Scientist: The target is a ferrous iron transporter FeoA-like domain-containing protein: MHNREDIIPLAELRAGQKARVIYTSVYGRGLLQHLADMGISEGSEIEVIAPGRPGPFLIEIKNTSLAIGQGIANKIMVDQKV

The starting binder is this nanobody: QVQLQESGGGLVQAGGSLRLSCAASGSTGSIIIRGWYRQAPGKQRELVAHSPRGGKTEYADSVKGRFTISRDNAKNTVYLQMNSLKPEDTAVYYCNAMVELAEDISVSYWGQGTQVTVSS

The two are predicted to dock like this:
Amino acid sequence: MHNREDIIPLAELRAGQKARVIYTSVYGRGLLQHLADMGISEGSEIEVIAPGRPGPFLIEIKNTSLAIGQGIANKIMVDQKV
Amino acid sequence: QVQLQESGGGLVQAGGSLRLSCAASGSTGSIIIRGWYRQAPGKQRELVAHSPRGGKTEYADSVKGRFTISRDNAKNTVYLQMNSLKPEDTAVYYCNAMVELAEDISVSYWGQGTQVTVSS
């Protein structure tokens, strides 16, 4: 069953998985604005490049590859659909 | 605006050595981390070596003692010296550079990848 249990932190995805941002619990105005400027907002589609163990969490969004901290990746909630 | 070009990949027998190079061009003064990742077919891309500007180099456990990352800042080039190669080191190796946008957020640039094949 692929229901609400598919809403998970971005940090739990594996390389190659795609997901859509549902909401963020990122705290702090500057950080939220930086994420939005890079295209990370509700409805955005993200692909995981490398899950960052060790190192930062690597993603691709639109035409941009980003490295984000594990703390940030834990605060971006996504829906992984087939 | 950073462009990366890898070289030095190829076919080598187990126990052999290769040296990979990654030249950077463009806005290279903004790069805060240079590194190497690899990806074997059907597997995740994984960190091999990380070289932060002014920080400690970090290696994957599977390559510690065998691989060494080094830098030539005058040439904007990083190297990966790969010794005692094993068949499980077979992968496409990607050069990586990170430019900081904000605390804990960087833009990541990738090369096109270079194939390393280690035959037994």

Colleague: All the structures and binding effects here are computed, and only experiments could confirm them.

Scientist: Numbering sequentially along each chain, binder D104 in the CDR3 loop makes a backbone hydrogen bond with target G69 and rests against target I72. Would you keep a D104G design or drop it?

Colleague: Either way; predicted binding hardly shifts. Glycine loses the I72 contact but retains the backbone bond, which suggests the aspartate side chain adds little. The starting sequence remains the working design.

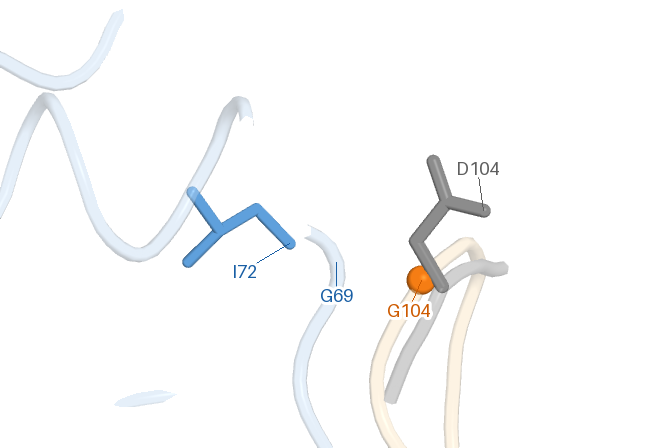
D104G beside target G69 and I72, with the old side chain in gray, the new residue in orange and target residues in blue. Each close-up shows one of several predicted models, with close polar atoms joined by dashes; the description keeps to bonds found in a majority of the models.

Scientist: Binder H50 in CDR2 just brushes target G55 and P56, while I105 in CDR3 nestles among target L31, L35, M38, I68 and I72. Does H50M with I105Y weaken or strengthen the grip?

Colleague: It weakens the predicted grip greatly, so both are dropped. No reliable bound arrangement emerges. Tyrosine may be too large or polar for that hydrophobic patch, but I can't separate its effect from that of H50M.

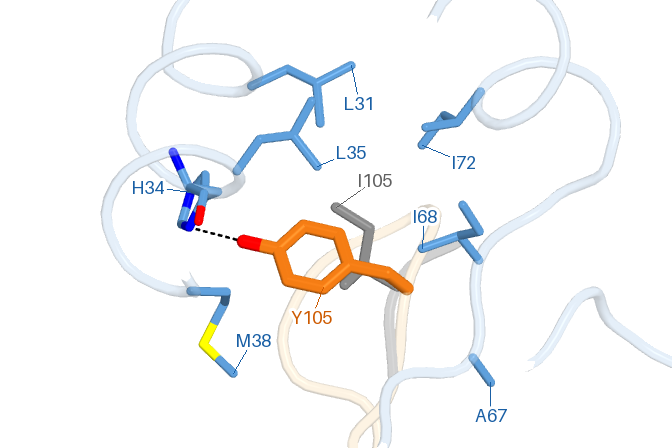
I105Y among target L31, H34, L35, M38, I68 and I72.

Scientist: In CDR3, S106 pairs its backbone with target A67, and S108 pairs with and leans on target S65. If the working design acquires S106L and S108W, which way does binding move?

Colleague: Steeply downward, the prediction says, and we take neither. The binder can't be placed with confidence. These serines lie along a target strand, and two bulkier side chains may prevent the backbones from meeting.

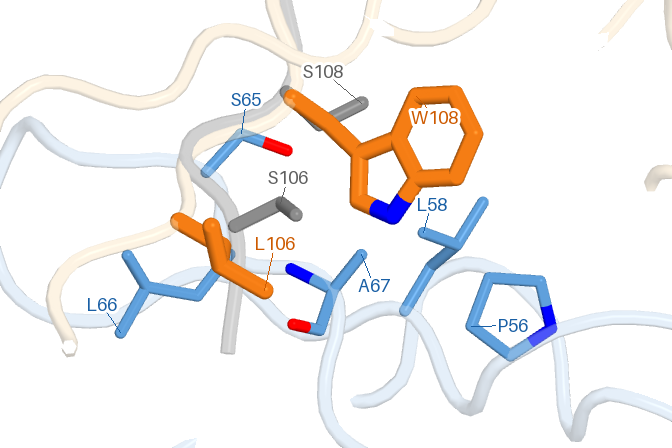
S106L and S108W overlaid on the earlier design's pose, with target P56, L58, S65, L66 and A67.

Scientist: Binder E103, also in CDR3, only grazes target I72. What's the verdict on E103H?

Colleague: Neutral. Computed binding is about the same, so E103 stays. Histidine makes only glancing contact with target L31 and I72, and the position is probably too peripheral for this swap to matter.

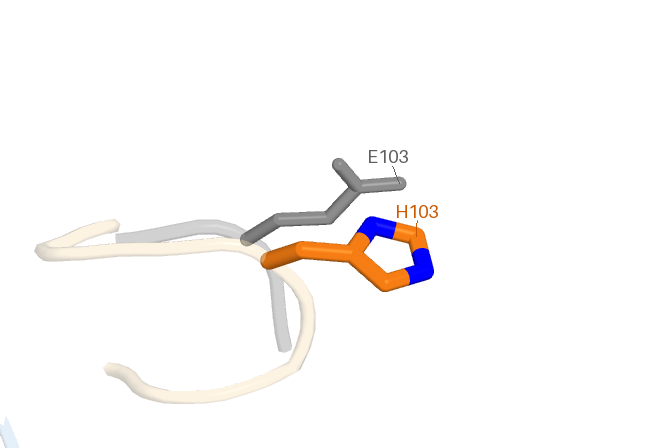
E103H, with no target residue near enough to be drawn.

Scientist: Back to binder D104, by target G69 and I72, and I105, in the hydrophobic patch around target L35. Could D104G with I105L weaken the interaction?

Colleague: Unlikely; it is predicted to strengthen it, and this becomes the working design. G104 keeps the backbone bond. L105 touches target L31, H34, L35 and I68, gaining H34 while giving up M38 and I72. Since D104G alone changes little, leucine probably supplies the gain, though the two could cooperate. It is the same size as isoleucine but branches farther from the backbone, which may fit the target helix better.

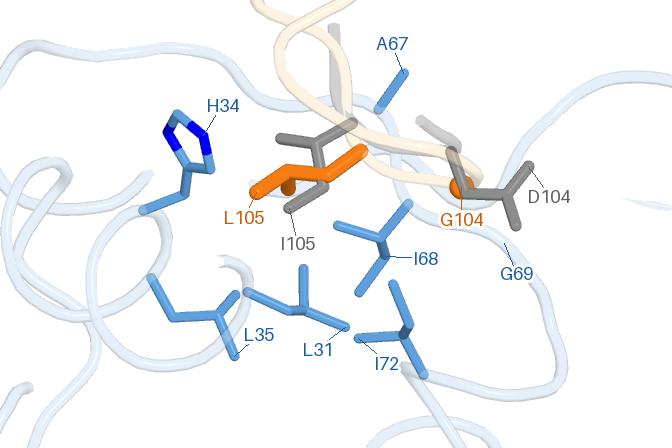
D104G and I105L with target L31, H34, L35, I68, G69 and I72.

Scientist: I'm deciding whether to order S108D, which replaces the binder serine paired with target S65. Does it bind better or worse than the working design?

Colleague: Far worse in the prediction, so S108 stays. There is no dependable model of the complex to inspect. My inference is that a negative charge pressed against the target strand loses water without finding a compensating partner.

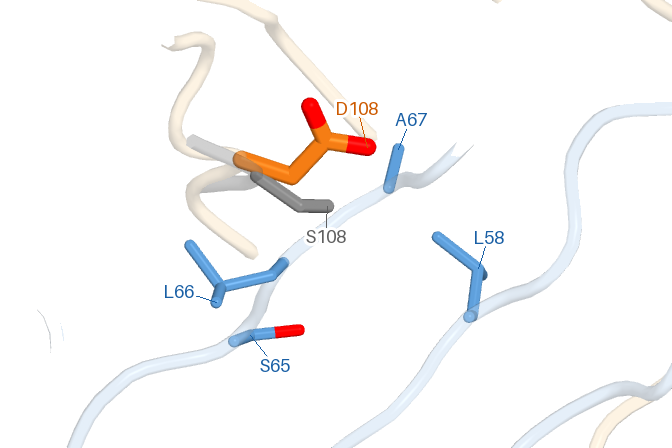
S108D overlaid on the earlier design's pose, near target L58, S65, L66 and A67.

Scientist: Binder V107, between the CDR3 serines, lightly touches target M38, S65 and L66. Would you keep V107F or drop it?

Colleague: Drop it; modelled binding suffers. Phenylalanine settles against target M38, T64 and L66, and binder S108 picks up L66 too, but binder W110 loses its hydrogen bond to target S65. Making room for the ring may disturb its neighbours, so added contact need not be a net benefit.

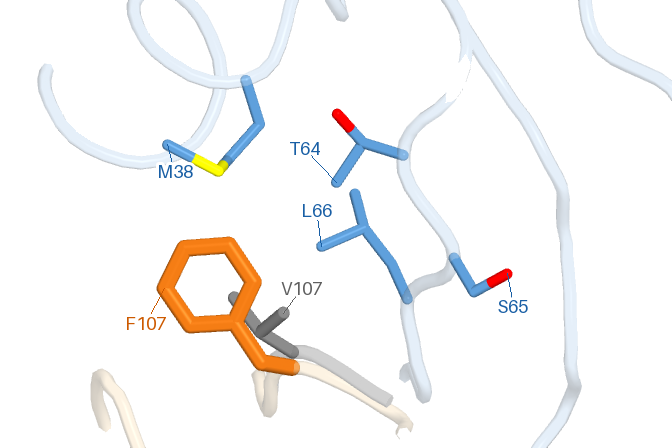
V107F beside target M38, T64, S65 and L66.

Scientist: In CDR3, M98 lies against target P56 and A67, and L105 against target L31, H34, L35 and I68. Do M98R and L105D together loosen or tighten the hold?

Colleague: They are expected to loosen it drastically, and both are discarded. The prediction finds no convincing docking arrangement. Each substitution puts a charge where a hydrophobic side chain sits against the target, so either or both could be responsible.

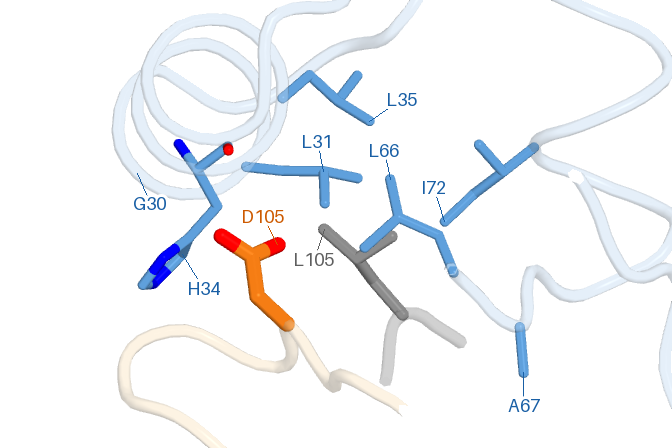
L105D overlaid on the earlier design's pose, with target L31, H34, L35, L66 and I72.

Scientist: Suppose binder L105, on that same patch, and S108, against target S65, change through L105M and S108N. Where does binding go?

Colleague: Downward, by the prediction, so the working design stands. N108 adds hydrogen bonds to target S65 and the backbone of L66, while M105 keeps target H34, L35 and I68 but loses L31. The new bonds may not repay the cost of stripping water from asparagine, or flexible methionine may fit less snugly.

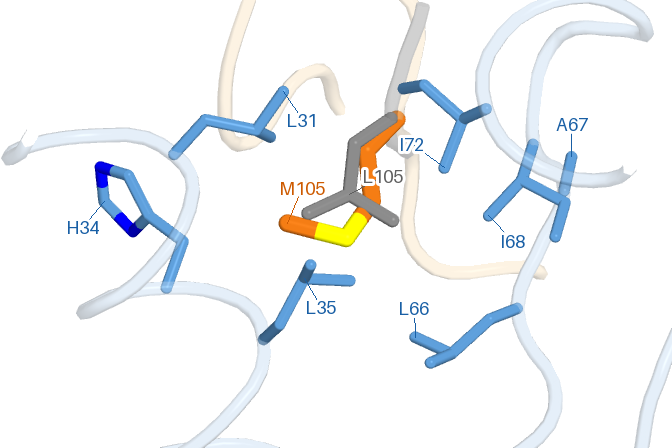
L105M among target L31, H34, L35, I68 and I72.

Scientist: Earlier in CDR3, L101 contacts target M38, and A102 now just skims target L31 and H34. What's the verdict on L101I with A102V?

Colleague: Favourable: predicted binding improves, and both join the working design. I101 reaches target H34 as well as M38, and V102 rests on H34. Binder S108 gains target L66, although L105 loses target L31. The branched hydrophobic pair probably covers the helix face more fully, but neither substitution can take the credit alone.

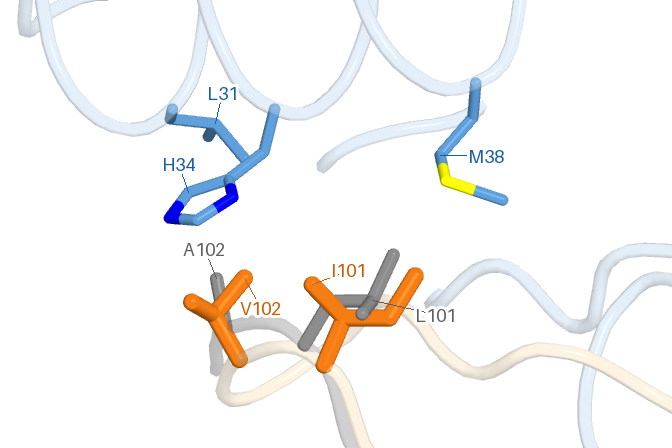
L101I and A102V with target L31, H34 and M38.

Scientist: Binder G104 offers only its backbone bond to target G69. Could G104L weaken the interaction?

Colleague: Yes, the modelled interaction is weaker, so glycine stays. Leucine keeps the bond and adds packing against target G69 and I72, while binder S108 loses target L66. Those contacts don't clearly explain the decline.

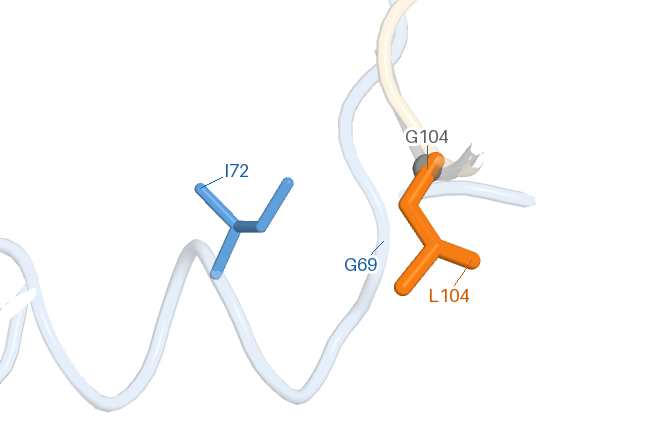
G104L next to target G69 and I72.

Scientist: What about ordering G104E, at that same glycine bonded to target G69? Is it better or worse than the working design?

Colleague: Neither; it is predicted to be about the same, and we keep G104. Glutamate makes the same contacts as leucine, with the same loss at binder S108. As aspartate, glycine and glutamate are all tolerated, this spot may be exposed to water and less suited to a greasy side chain.

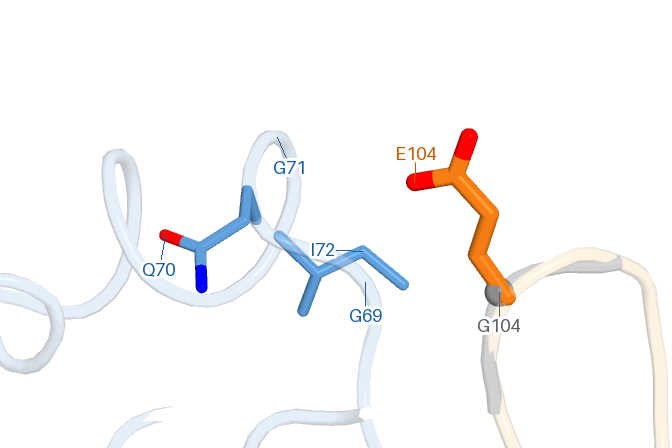
G104E next to target G69, Q70, G71 and I72.

Scientist: Binder S106 shares a backbone bond with target A67, and V107 has only faint contact with target M38, S65 and L66. Would you keep S106R with V107H?

Colleague: Drop it; computed binding falls. R106 preserves the backbone bond without adding contacts, and H107 leans on target M38. Larger, polar side chains may be awkward along this strand, but the contacts show no clear cause.

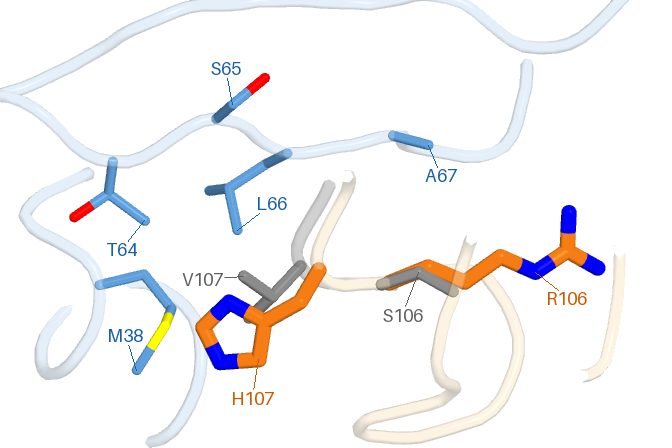
S106R and V107H with target M38, T64, S65, L66 and A67.

Scientist: Binder I101 covers target H34 and M38, and L105 sits on target H34 and L35. Does I101P with L105Q weaken or strengthen the grip?

Colleague: It weakens it severely in the prediction, so neither is kept. No trustworthy placement comes out. Proline could distort the loop, and glutamine brings a polar amide to a hydrophobic surface; their effects can't be told apart here.

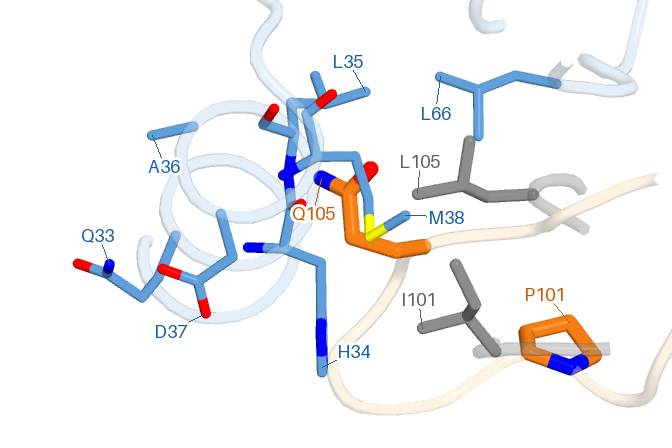
I101P and L105Q overlaid on the earlier design's pose, near target H34, L35, M38 and L66.

Scientist: Binder E58 in CDR2 touches target P54, and L105 still meets target H34 and L35. If we add E58M and L105W, which direction does binding take?

Colleague: Sharply downward, as modelled, and we leave both out. M58 still touches P54, but W105 trades H34 and L35 for target L31, I68, I72 and I76. Binder I101 loses target M38, V102 loses target H34, and framework R45 loses target I49. The large ring may push the loop off the helix, though E58M could contribute.

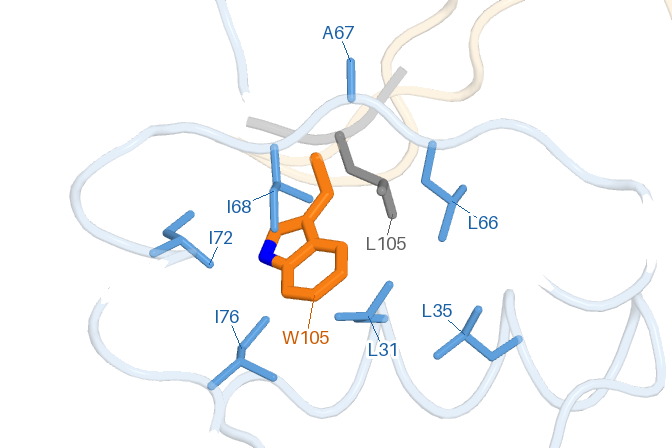
L105W among target L31, L35, I68, I72 and I76.

Scientist: Binder S106 holds target A67 through its backbone. What's the verdict on S106V alone?

Colleague: Very unfavourable, with much weaker predicted binding, so serine stays. The binder has no credible bound position, and the earlier contacts don't explain why. Valine usually suits strands, and the design containing the larger arginine still docks. Perhaps branching close to the backbone is unwelcome here, or the serine hydroxyl helps shape the loop.

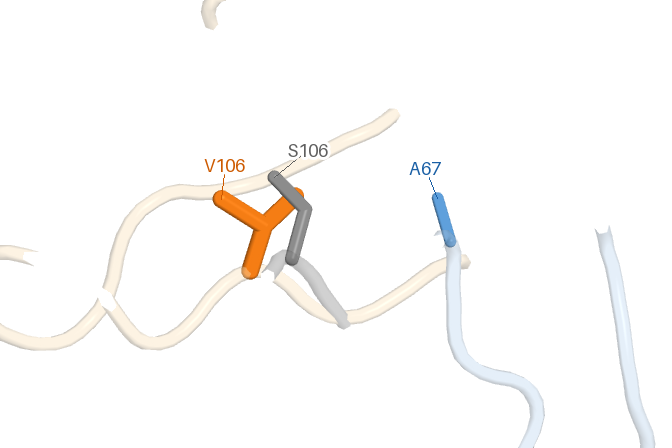
S106V overlaid on the earlier design's pose, beside target A67.

Scientist: Binder S108 has its backbone bond with target S65 and lies against S65 and L66. Could S108V weaken the interaction?

Colleague: Unlikely; the computed interaction is stronger, and V108 enters the working design. It retains those contacts and adds target A67. A compact, hydrophobic, strand-favouring side chain seems to fill the available space, which fits the poorer results for designs carrying aspartate, asparagine or tryptophan here.

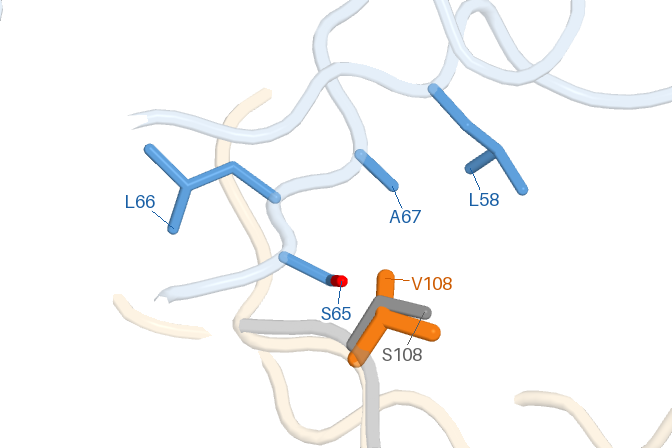
S108V with target L58, S65, L66 and A67.

Scientist: I'm weighing an order for L105F, replacing the binder leucine on target H34 and L35. Is it better or worse than the working design?

Colleague: Worse; predicted binding drops, so leucine stays. Phenylalanine contacts target L35, M38 and I68, but both it and binder I101 let go of target H34. A rigid aromatic ring probably fits the helix less well, even though it is hydrophobic.

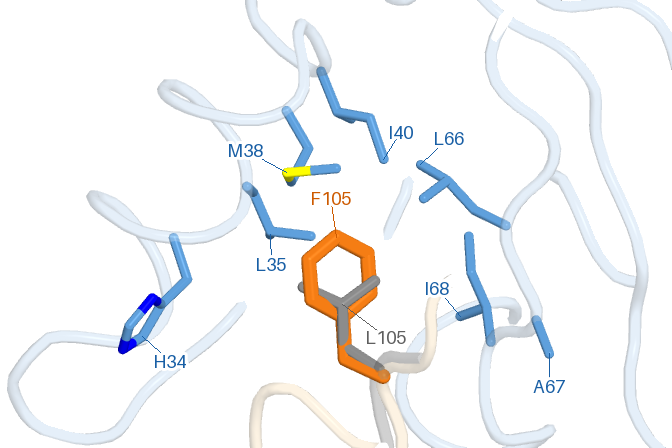
L105F among target H34, L35, M38, I40 and I68.

Scientist: Which design comes out best overall?

Colleague: The one carrying L101I, A102V, D104G, I105L and S108V, all in CDR3. It has a confidently modelled interface and is predicted to bind far better than the start: QVQLQESGGGLVQAGGSLRLSCAASGSTGSIIIRGWYRQAPGKQRELVAHSPRGGKTEYADSVKGRFTISRDNAKNTVYLQMNSLKPEDTAVYYCNAMVEIVEGLSVVYWGQGTQVTVSS

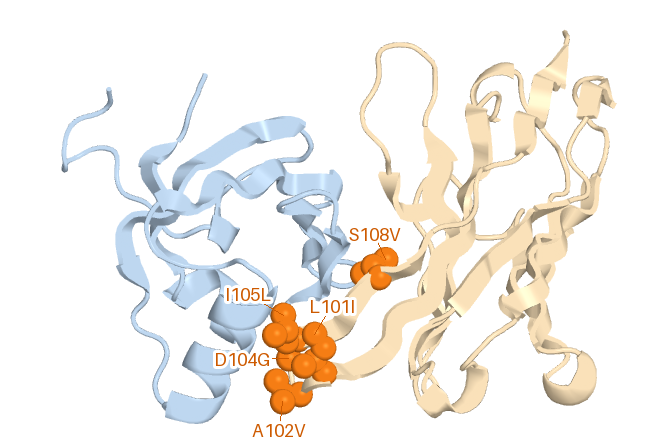
The whole final complex, with the target in pale blue, the binder in pale orange and side chains that differ from the start as orange spheres.

Scientist: So what does this target want from a binder?

Colleague: The predictions favour a CDR3 that pairs backbones with the target, joining binder positions 104, 106 and 108 to target G69, A67 and S65. That goes best with glycine or an acidic residue at 104, serine at 106, and valine at 107 and 108. Against the target helix bearing H34, L35 and M38, they favour moderately sized aliphatic side chains: I101 and V102 as a pair, and leucine at 105.

The rest of the modelled interface uses unchanged residues. Binder Y37 and W110 cover target L58, and W110 also bonds to target S65. Binder L47, H50, E58 and M98 meet the target loop from P54 to P56, while binder Q44 and R45 reach target A15, G16 and I49.

The predictions argue against leucine at binder position 104, phenylalanine at 105 or 107, valine at 106 and aspartate at 108. Other aromatic, polar or charged residues at 105 also look poor, though they appear only alongside a second substitution. Overall, they favour small refinements of hydrophobic fit that leave the backbone pairing and neighbouring contacts largely intact.